# Nanobody swaps against a pyrin domain-containing protein

The target is a pyrin domain-containing protein from Mormyridae: MTGNSLTDLLLENLKELDDDQLKEFKWKLSHTKYKELKPLSRGQVKHLDRTDLADTMISSYMEVGALEVTLEILKNMTLNDLAGRLKEDLQKCNHIFNLSCFSYKF

The starting nanobody, numbered sequentially along its chain: EVQLLESGGGEVQPGGSLRLSCAASGFTDSNDYMHWYRQAPGKQREWVSTITYLGLELYAESVKGRFTISRDNAKNTLYLQMSSLRAEDTAVYYCARQDIYRPDFAVWGQGTLVTVKP

In silico complex, binder last:
Amino acid sequence: MTGNSLTDLLLENLKELDDDQLKEFKWKLSHTKYKELKPLSRGQVKHLDRTDLADTMISSYMEVGALEVTLEILKNMTLNDLAGRLKEDLQKCNHIFNLSCFSYKF
Amino acid sequence: EVQLLESGGGEVQPGGSLRLSCAASGFTDSNDYMHWYRQAPGKQREWVSTITYLGLELYAESVKGRFTISRDNAKNTLYLQMSSLRAEDTAVYYCARQDIYRPDFAVWGQGTLVTVKP
């Protein structure tokens, strides 16, 4: 059973990017649309380090949203080995979809 | 008022196949996260599979390679293609819809029974 948090998984993937790749990632992120959410602006992300970027993405997209946006951007950057590893790691985090922790009624 | 209705359940022999459907009504955004869960008698509801907003498919280890989740946005319908069915797959299967903004809130269907008989 994988015990990694989604926040840790996101940060691990951003840490795999070198500085040039991170610059490209941020540029693509600022041009990414996800549902009806306002895209993060270039000014919001341009100067963020990997840790602050992860926090900002989670604040904007929630945890799973941030990870699937990351996966899409990694594919668009042709970083397919990294994208493949991210997808595999998401498969191992199946306990995160246990809705017994959510407040809801039938 | 969002409503989900599952269908396609039934009795099947081990090794057999079934396709479950979940028809959604009252939605204006058919790309929200959609899930399948199941509950066997006397057990807690367990996660089976998820399809995300961007179409990422995730599966519980116990069904990986045997079940396929899919979605037809034109019909507002979620599917679960089940193959290589086993006795332990016997359960009531539920679909659920989850808004990304409210991950602690989901809409559930009433369930469809799948029985895998010896």

All structures and effects on binding described here are computed, not measured.

## Mutant 1

With budget only for improved binders, does T to S at position 50 plus L to N at position 54 qualify?

It doesn't; predicted binding goes down. Both CDR2 residues still reach the target, S50 at F97 and N54 at Y34 and E68. Elsewhere, binder Y33 loses its hydrogen bond to target E68, and binder I100 and P103 slip off target Y34 and M62. Polar asparagine may be a poor stand-in for leucine beside an aromatic ring.

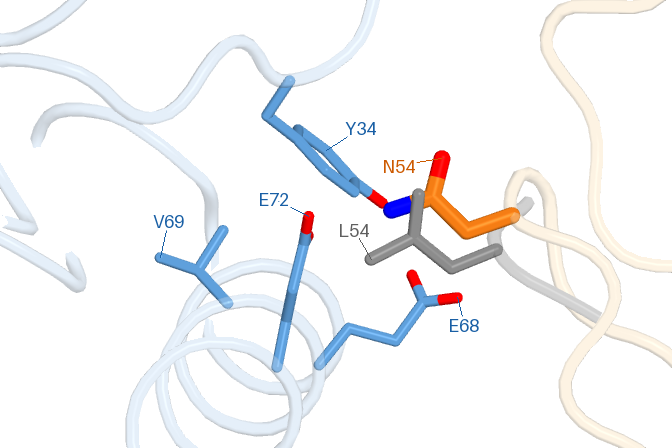
L to N at position 54 near target Y34 and E68, with the old side chain gray, the new one orange and target residues blue. In every panel, a dashed line is a polar contact in that particular model; a bond that most other predictions lack is treated as absent in the text.

## Mutant 2

With L to R at position 56 and I to D at position 100, does the binder hold on as well as before?

No, it is predicted to hold on far less well, and it has no reliable pose. In the parent sequence, L56 rests against target L71 and K87, and I100 against target Y34 and K35. Charged replacements plausibly spoil this nonpolar packing.

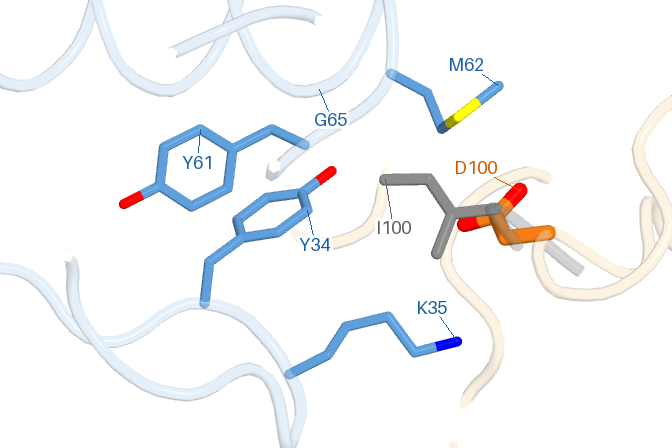
I to D at position 100, laid onto the parent sequence's pose, near target Y34, K35 and M62.

## Mutant 3

How do L to H at position 54 and Y to I at position 101 change affinity?

They are predicted to lower it sharply. The parent sequence sets L54 against target Y34 and E68, and Y101 against target L37. The mutant's placement is uncertain, but a polar ring at 54 or a missing ring at 101 could disturb that patch.

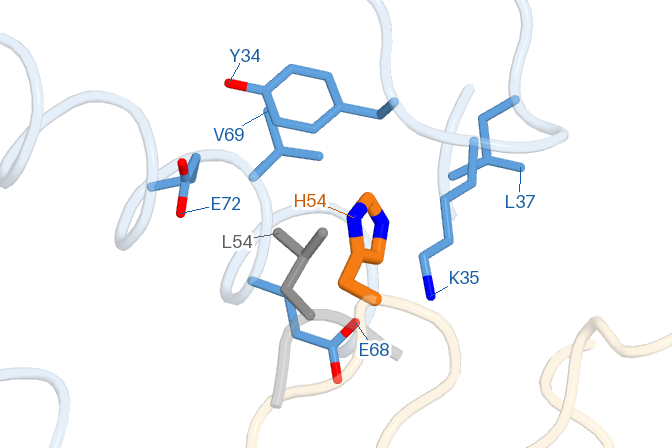
L to H at position 54 near target Y34, E68 and V69.

## Mutant 4

What affinity change is expected from Y to W at position 53 with L to K at position 58?

A large decrease is expected, with no dependable bound structure. Before the swaps, binder Y53 lies against target Y34 and K35, and binder L58 among target L90, Q91 and F97. Lysine would bring charge to a largely greasy site, and tryptophan may be too bulky.

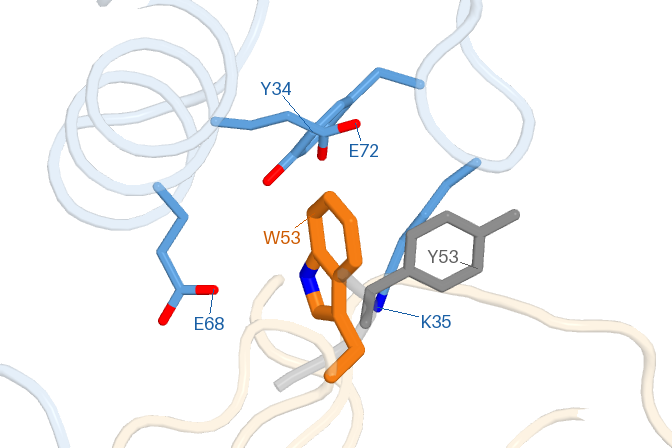
Y to W at position 53 near target Y34, K35 and E68.

## Mutant 5

Should E to T at position 57 with Y to G at position 101 bind worse than the parent sequence?

Yes, it is predicted to bind worse. Binder T57 gains a backbone hydrogen bond to target Q91, and binder H35 and Q98 reach target L99. Glycine, however, has no side chain to replace tyrosine against target L37, and it may also loosen CDR3.

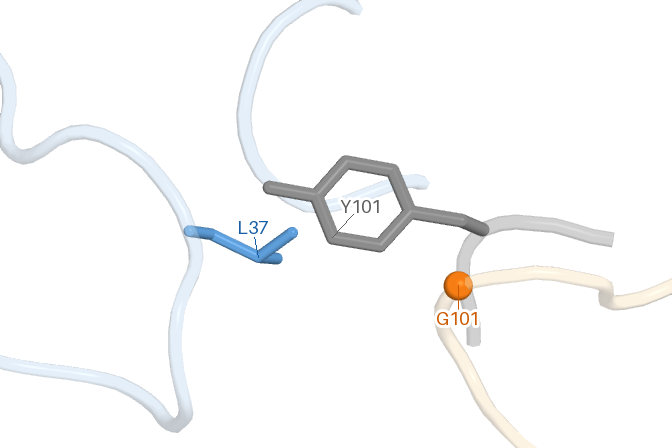
Y to G at position 101 beside target L37.

## Mutant 6

If only stronger binders make the cut, does Y to V at position 53 with L to D at position 58 qualify?

It doesn't; predicted binding falls steeply, and no convincing pose emerges. Valine removes the ring that meets target Y34 and K35. Aspartate puts a short, charged group where leucine meets target L90 and F97, probably a costly place to shed water.

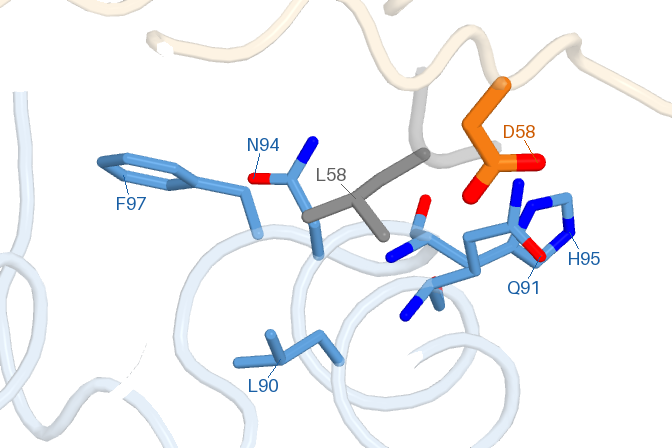
L to D at position 58 near target L90, Q91 and F97.

## Mutant 7

After Y to D at position 53 and F to T at position 105, is the target held as well as before?

No, the modelled hold is far weaker, and the pose is unresolved. Binder F105 has no lasting target contact to lose, so suspicion falls on removing Y53 from target Y34 and K35. An effect of position 105 on loop shape remains possible.

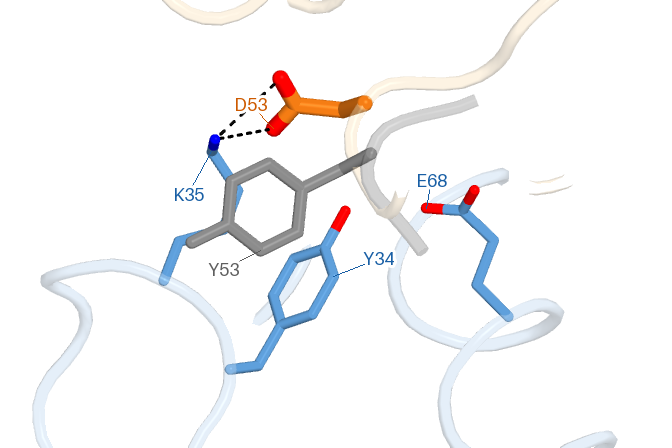
Y to D at position 53 near target Y34, K35 and E68.

## Mutant 8

What do T to A at position 50 and P to L at position 103 do to affinity?

They are predicted to lower it. Binder position 50 gives up its light touch on target F97, while position 103 moves from target M62 to F102. New contacts form at target L99, but they apparently fail to offset others lost at target Y34, G65 and L90.

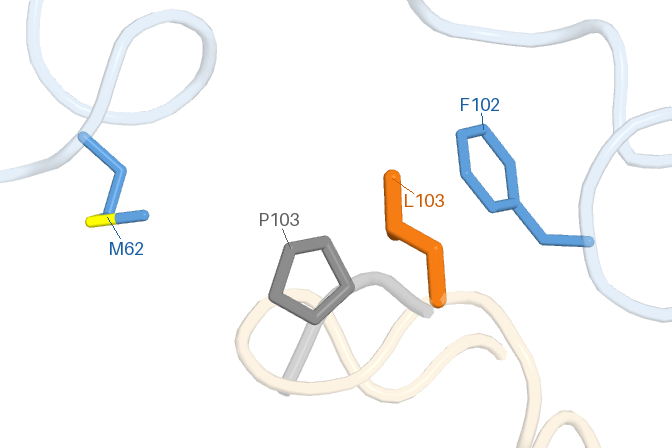
P to L at position 103 with target M62 and F102.

## Mutant 9

What is the expected affinity change for Y to F at position 101 with P to R at position 103?

An increase is expected, and this mutant replaces the starting design as the parent sequence. Where tyrosine meets only target L37, F101 nestles among target Y34, K35, L37, Y61 and M62. Dropping the hydroxyl plausibly suits this mostly nonpolar pocket. Binder R103 loses proline's contact with target M62 and finds no stable partner here, so the contacts point toward F101, though neither swap is tested alone.

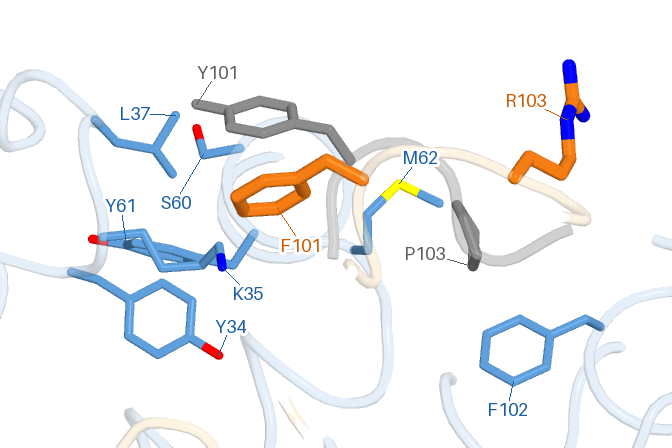
Y to F at position 101 and P to R at position 103 near target Y34, L37, Y61 and M62.

## Mutant 10

Should L to H at position 54 with L to V at position 56 bind worse than the parent sequence?

Yes, far worse by prediction. Binder H54 still touches target E68 but loses the backbone hydrogen bond to it, along with packing against target Y34 and E72. The shorter V56 keeps target K87 but misses L71. Leucine's shape and reach seem to suit these sites.

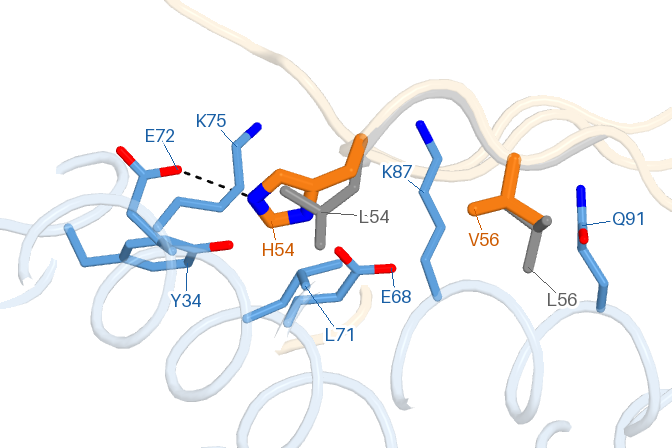
L to H at position 54 and L to V at position 56 near target Y34, E68, L71 and K87, with the old binder laid onto the new pose.

## Mutant 11

On a budget reserved for gains in binding, does L to Y at position 58 with F to Y at position 101 qualify?

It doesn't; predicted binding drops greatly, leaving no trustworthy pose. The starting design docks with Y101, so the restored hydroxyl seems an incomplete explanation. A rigid tyrosine at binder position 58 may fit badly against target Q91 and F97.

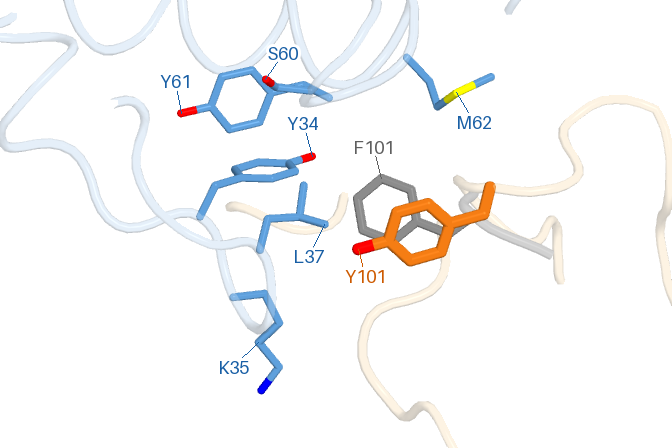
F to Y at position 101 near target Y34, L37, Y61 and M62.

## Mutant 12

Does the binder keep its grip with D to S at position 32 and D to Y at position 104?

No, it is predicted to hold on less well. Binder Y104 reaches target C101 and K105, but S32 cannot keep the salt bridge to target K35. Binder Y33 and Y53 also lose contacts with target Y34, and Y33 leaves target F97. These losses may outweigh new hydrogen bonds from binder Y53 to target K35 and E36.

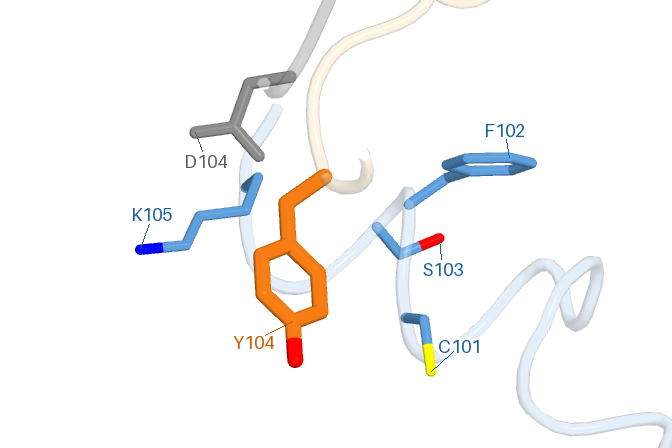
D to Y at position 104 near target C101, F102 and K105.

## Mutant 13

How does affinity respond to T to I at position 50 with L to Q at position 58?

It is predicted to fall. Binder Q58 hydrogen-bonds to the backbone of target L90 and C93 and meets I96. Yet target F97 loses close contact with binder positions 33, 50 and 58, plus its backbone hydrogen bond from binder Y37. Uncovering that ring is a likely cost.

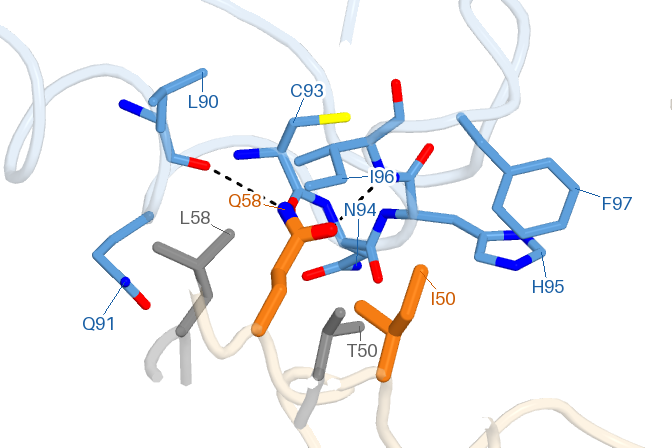
L to Q at position 58 and T to I at position 50 near target L90, C93, I96 and F97.

## Mutant 14

What affinity change is expected from M to T at position 34, E to I at position 57, D to E at position 104 and F to P at position 105?

An increase is expected, and all four swaps enter the parent sequence. The longer binder E104 now leans on target F102, P105 grazes target L99, and binder D99 gains a salt bridge to target K35. Binder T34 and I57 make little or no contact, while Y33 loses hydrogen bonds and L56 leaves target L71. A reshaped CDR3 may be responsible, but no single swap can be credited.

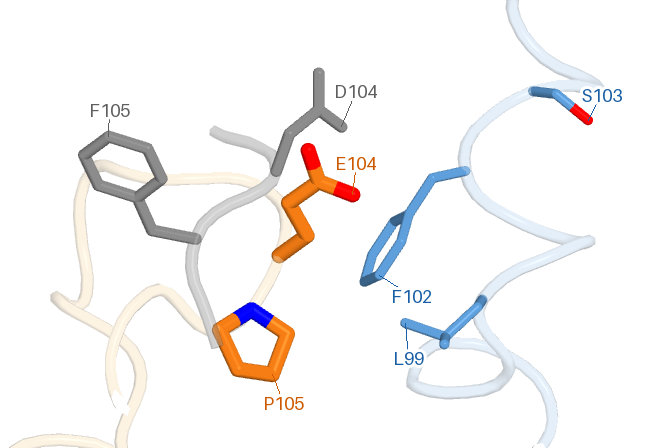
D to E at position 104 and F to P at position 105 near target L99 and F102.

## Mutant 15

Should L to D at position 54 with E to F at position 104 bind worse than the parent sequence?

Yes, it is predicted to bind much worse, with no settled pose. Binder L54 sits among target Y34, E68, V69 and E72, where aspartate would lose nonpolar surface and probably be repelled by the glutamates. The part played by binder F104 is unclear.

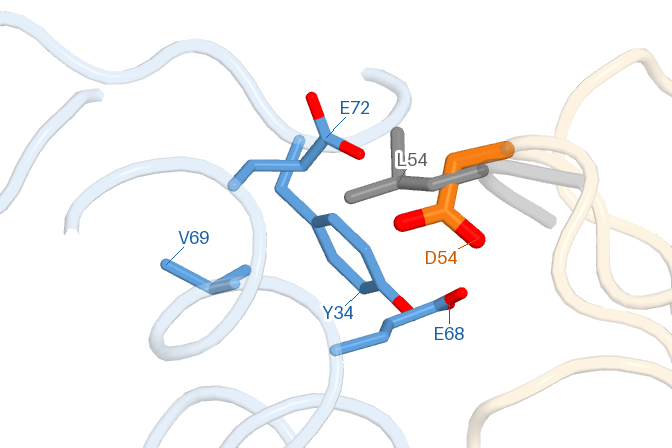
L to D at position 54, laid onto the parent sequence's pose, near target Y34, E68, V69 and E72.

## Mutant 16

If only improvements are funded, does T to D at position 50 with Y to H at position 53 qualify?

It doesn't; predicted binding goes far down, and the binder cannot be placed reliably. Aspartate would set a charge against target F97, while histidine offers target Y34 and K35 a smaller ring than tyrosine does. Either could be costly.

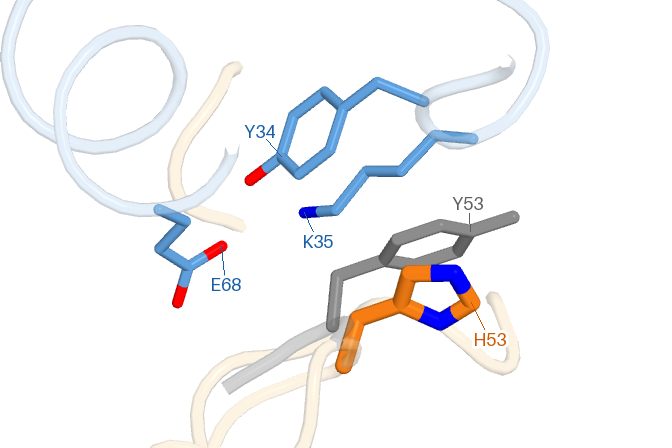
Y to H at position 53 near target Y34, K35 and E68.

## Mutant 17

Is the target held as well after S to D at position 30, G to Y at position 55, D to L at position 99 and R to N at position 103?

No, the predicted hold is weaker. In the current parent sequence, D99 pairs with target K35, and R103 pairs with target E63 while resting on M62. The uncharged replacements lose all of this, which may explain the decline. Binder D30 makes no lasting contact, and Y55 only brushes target E68.

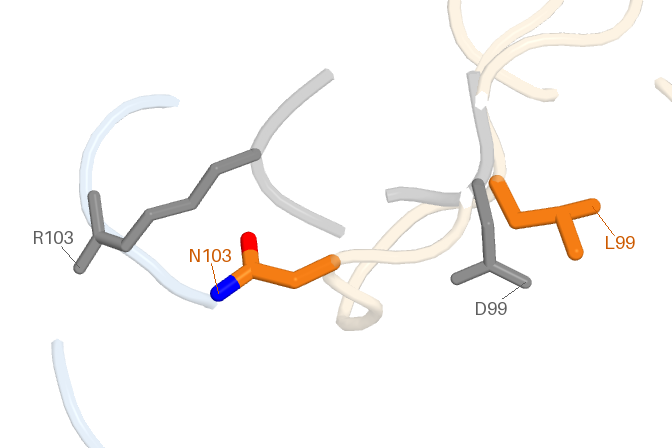
R to N at position 103 and D to L at position 99, with the old binder laid onto the new pose.

## Mutant 18

How do D to Y at position 32 and A to G at position 106 change affinity?

They are predicted to raise it, and both swaps are kept. Neither new residue steadily touches the target, and target K35 loses its salt bridges to binder positions 32 and 99. Binder Y53 shifts from target Y34 to L37, forming new hydrogen bonds with target K35 and the backbone of E36. The benefit looks indirect, and the contacts do not fully explain it.

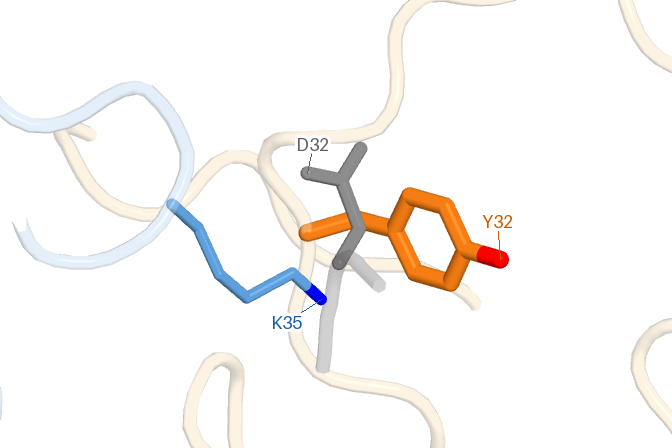
D to Y at position 32 beside target K35.

## What this target wants from a binder

The best design is mutant 18, with a confidently modelled interface and far better predicted binding than the start: EVQLLESGGGEVQPGGSLRLSCAASGFTDSNYYTHWYRQAPGKQREWVSTITYLGLILYAESVKGRFTISRDNAKNTLYLQMSSLRAEDTAVYYCARQDIFRREPGVWGQGTLVTVKP

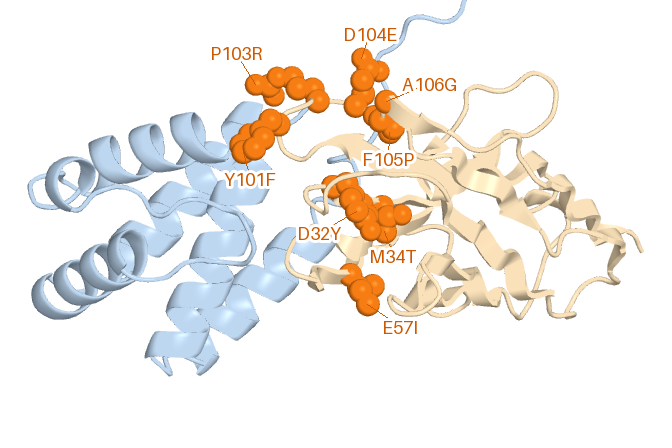
The final complex, with the target pale blue, the binder pale orange and side chains that differ from the start as orange spheres.

This binder carries Y32, T34, I57, F101, R103, E104, P105 and G106. Of these, only R103 holds a clear target contact in the final model, so much of the gain may come from loop positioning.

The predictions favor keeping the CDR2 core: tyrosine at 53 against target K35 and L37, leucine at 54 against target Y34, E68 and V69, and leucines at 56 and 58 along target K87, L90 and Q91. Binder T52 supplies a hydrogen bond to target E68. They also favor surrounding target F97 with binder Y33, H35, W47, T50 and Q98, while binder Y37, R45 and W108 cover target L99. In CDR3, they favor phenylalanine at 101 together with arginine at 103, whose long, positive side chain reaches target M62 and E63.

Because swaps always come in groups, single-position lessons are inferences. Still, every mutant altering binder position 50, 53, 54, 56 or 58 is predicted to bind worse. Above all, the predictions favor keeping charged side chains out of those positions and seeking gains in CDR1 and CDR3.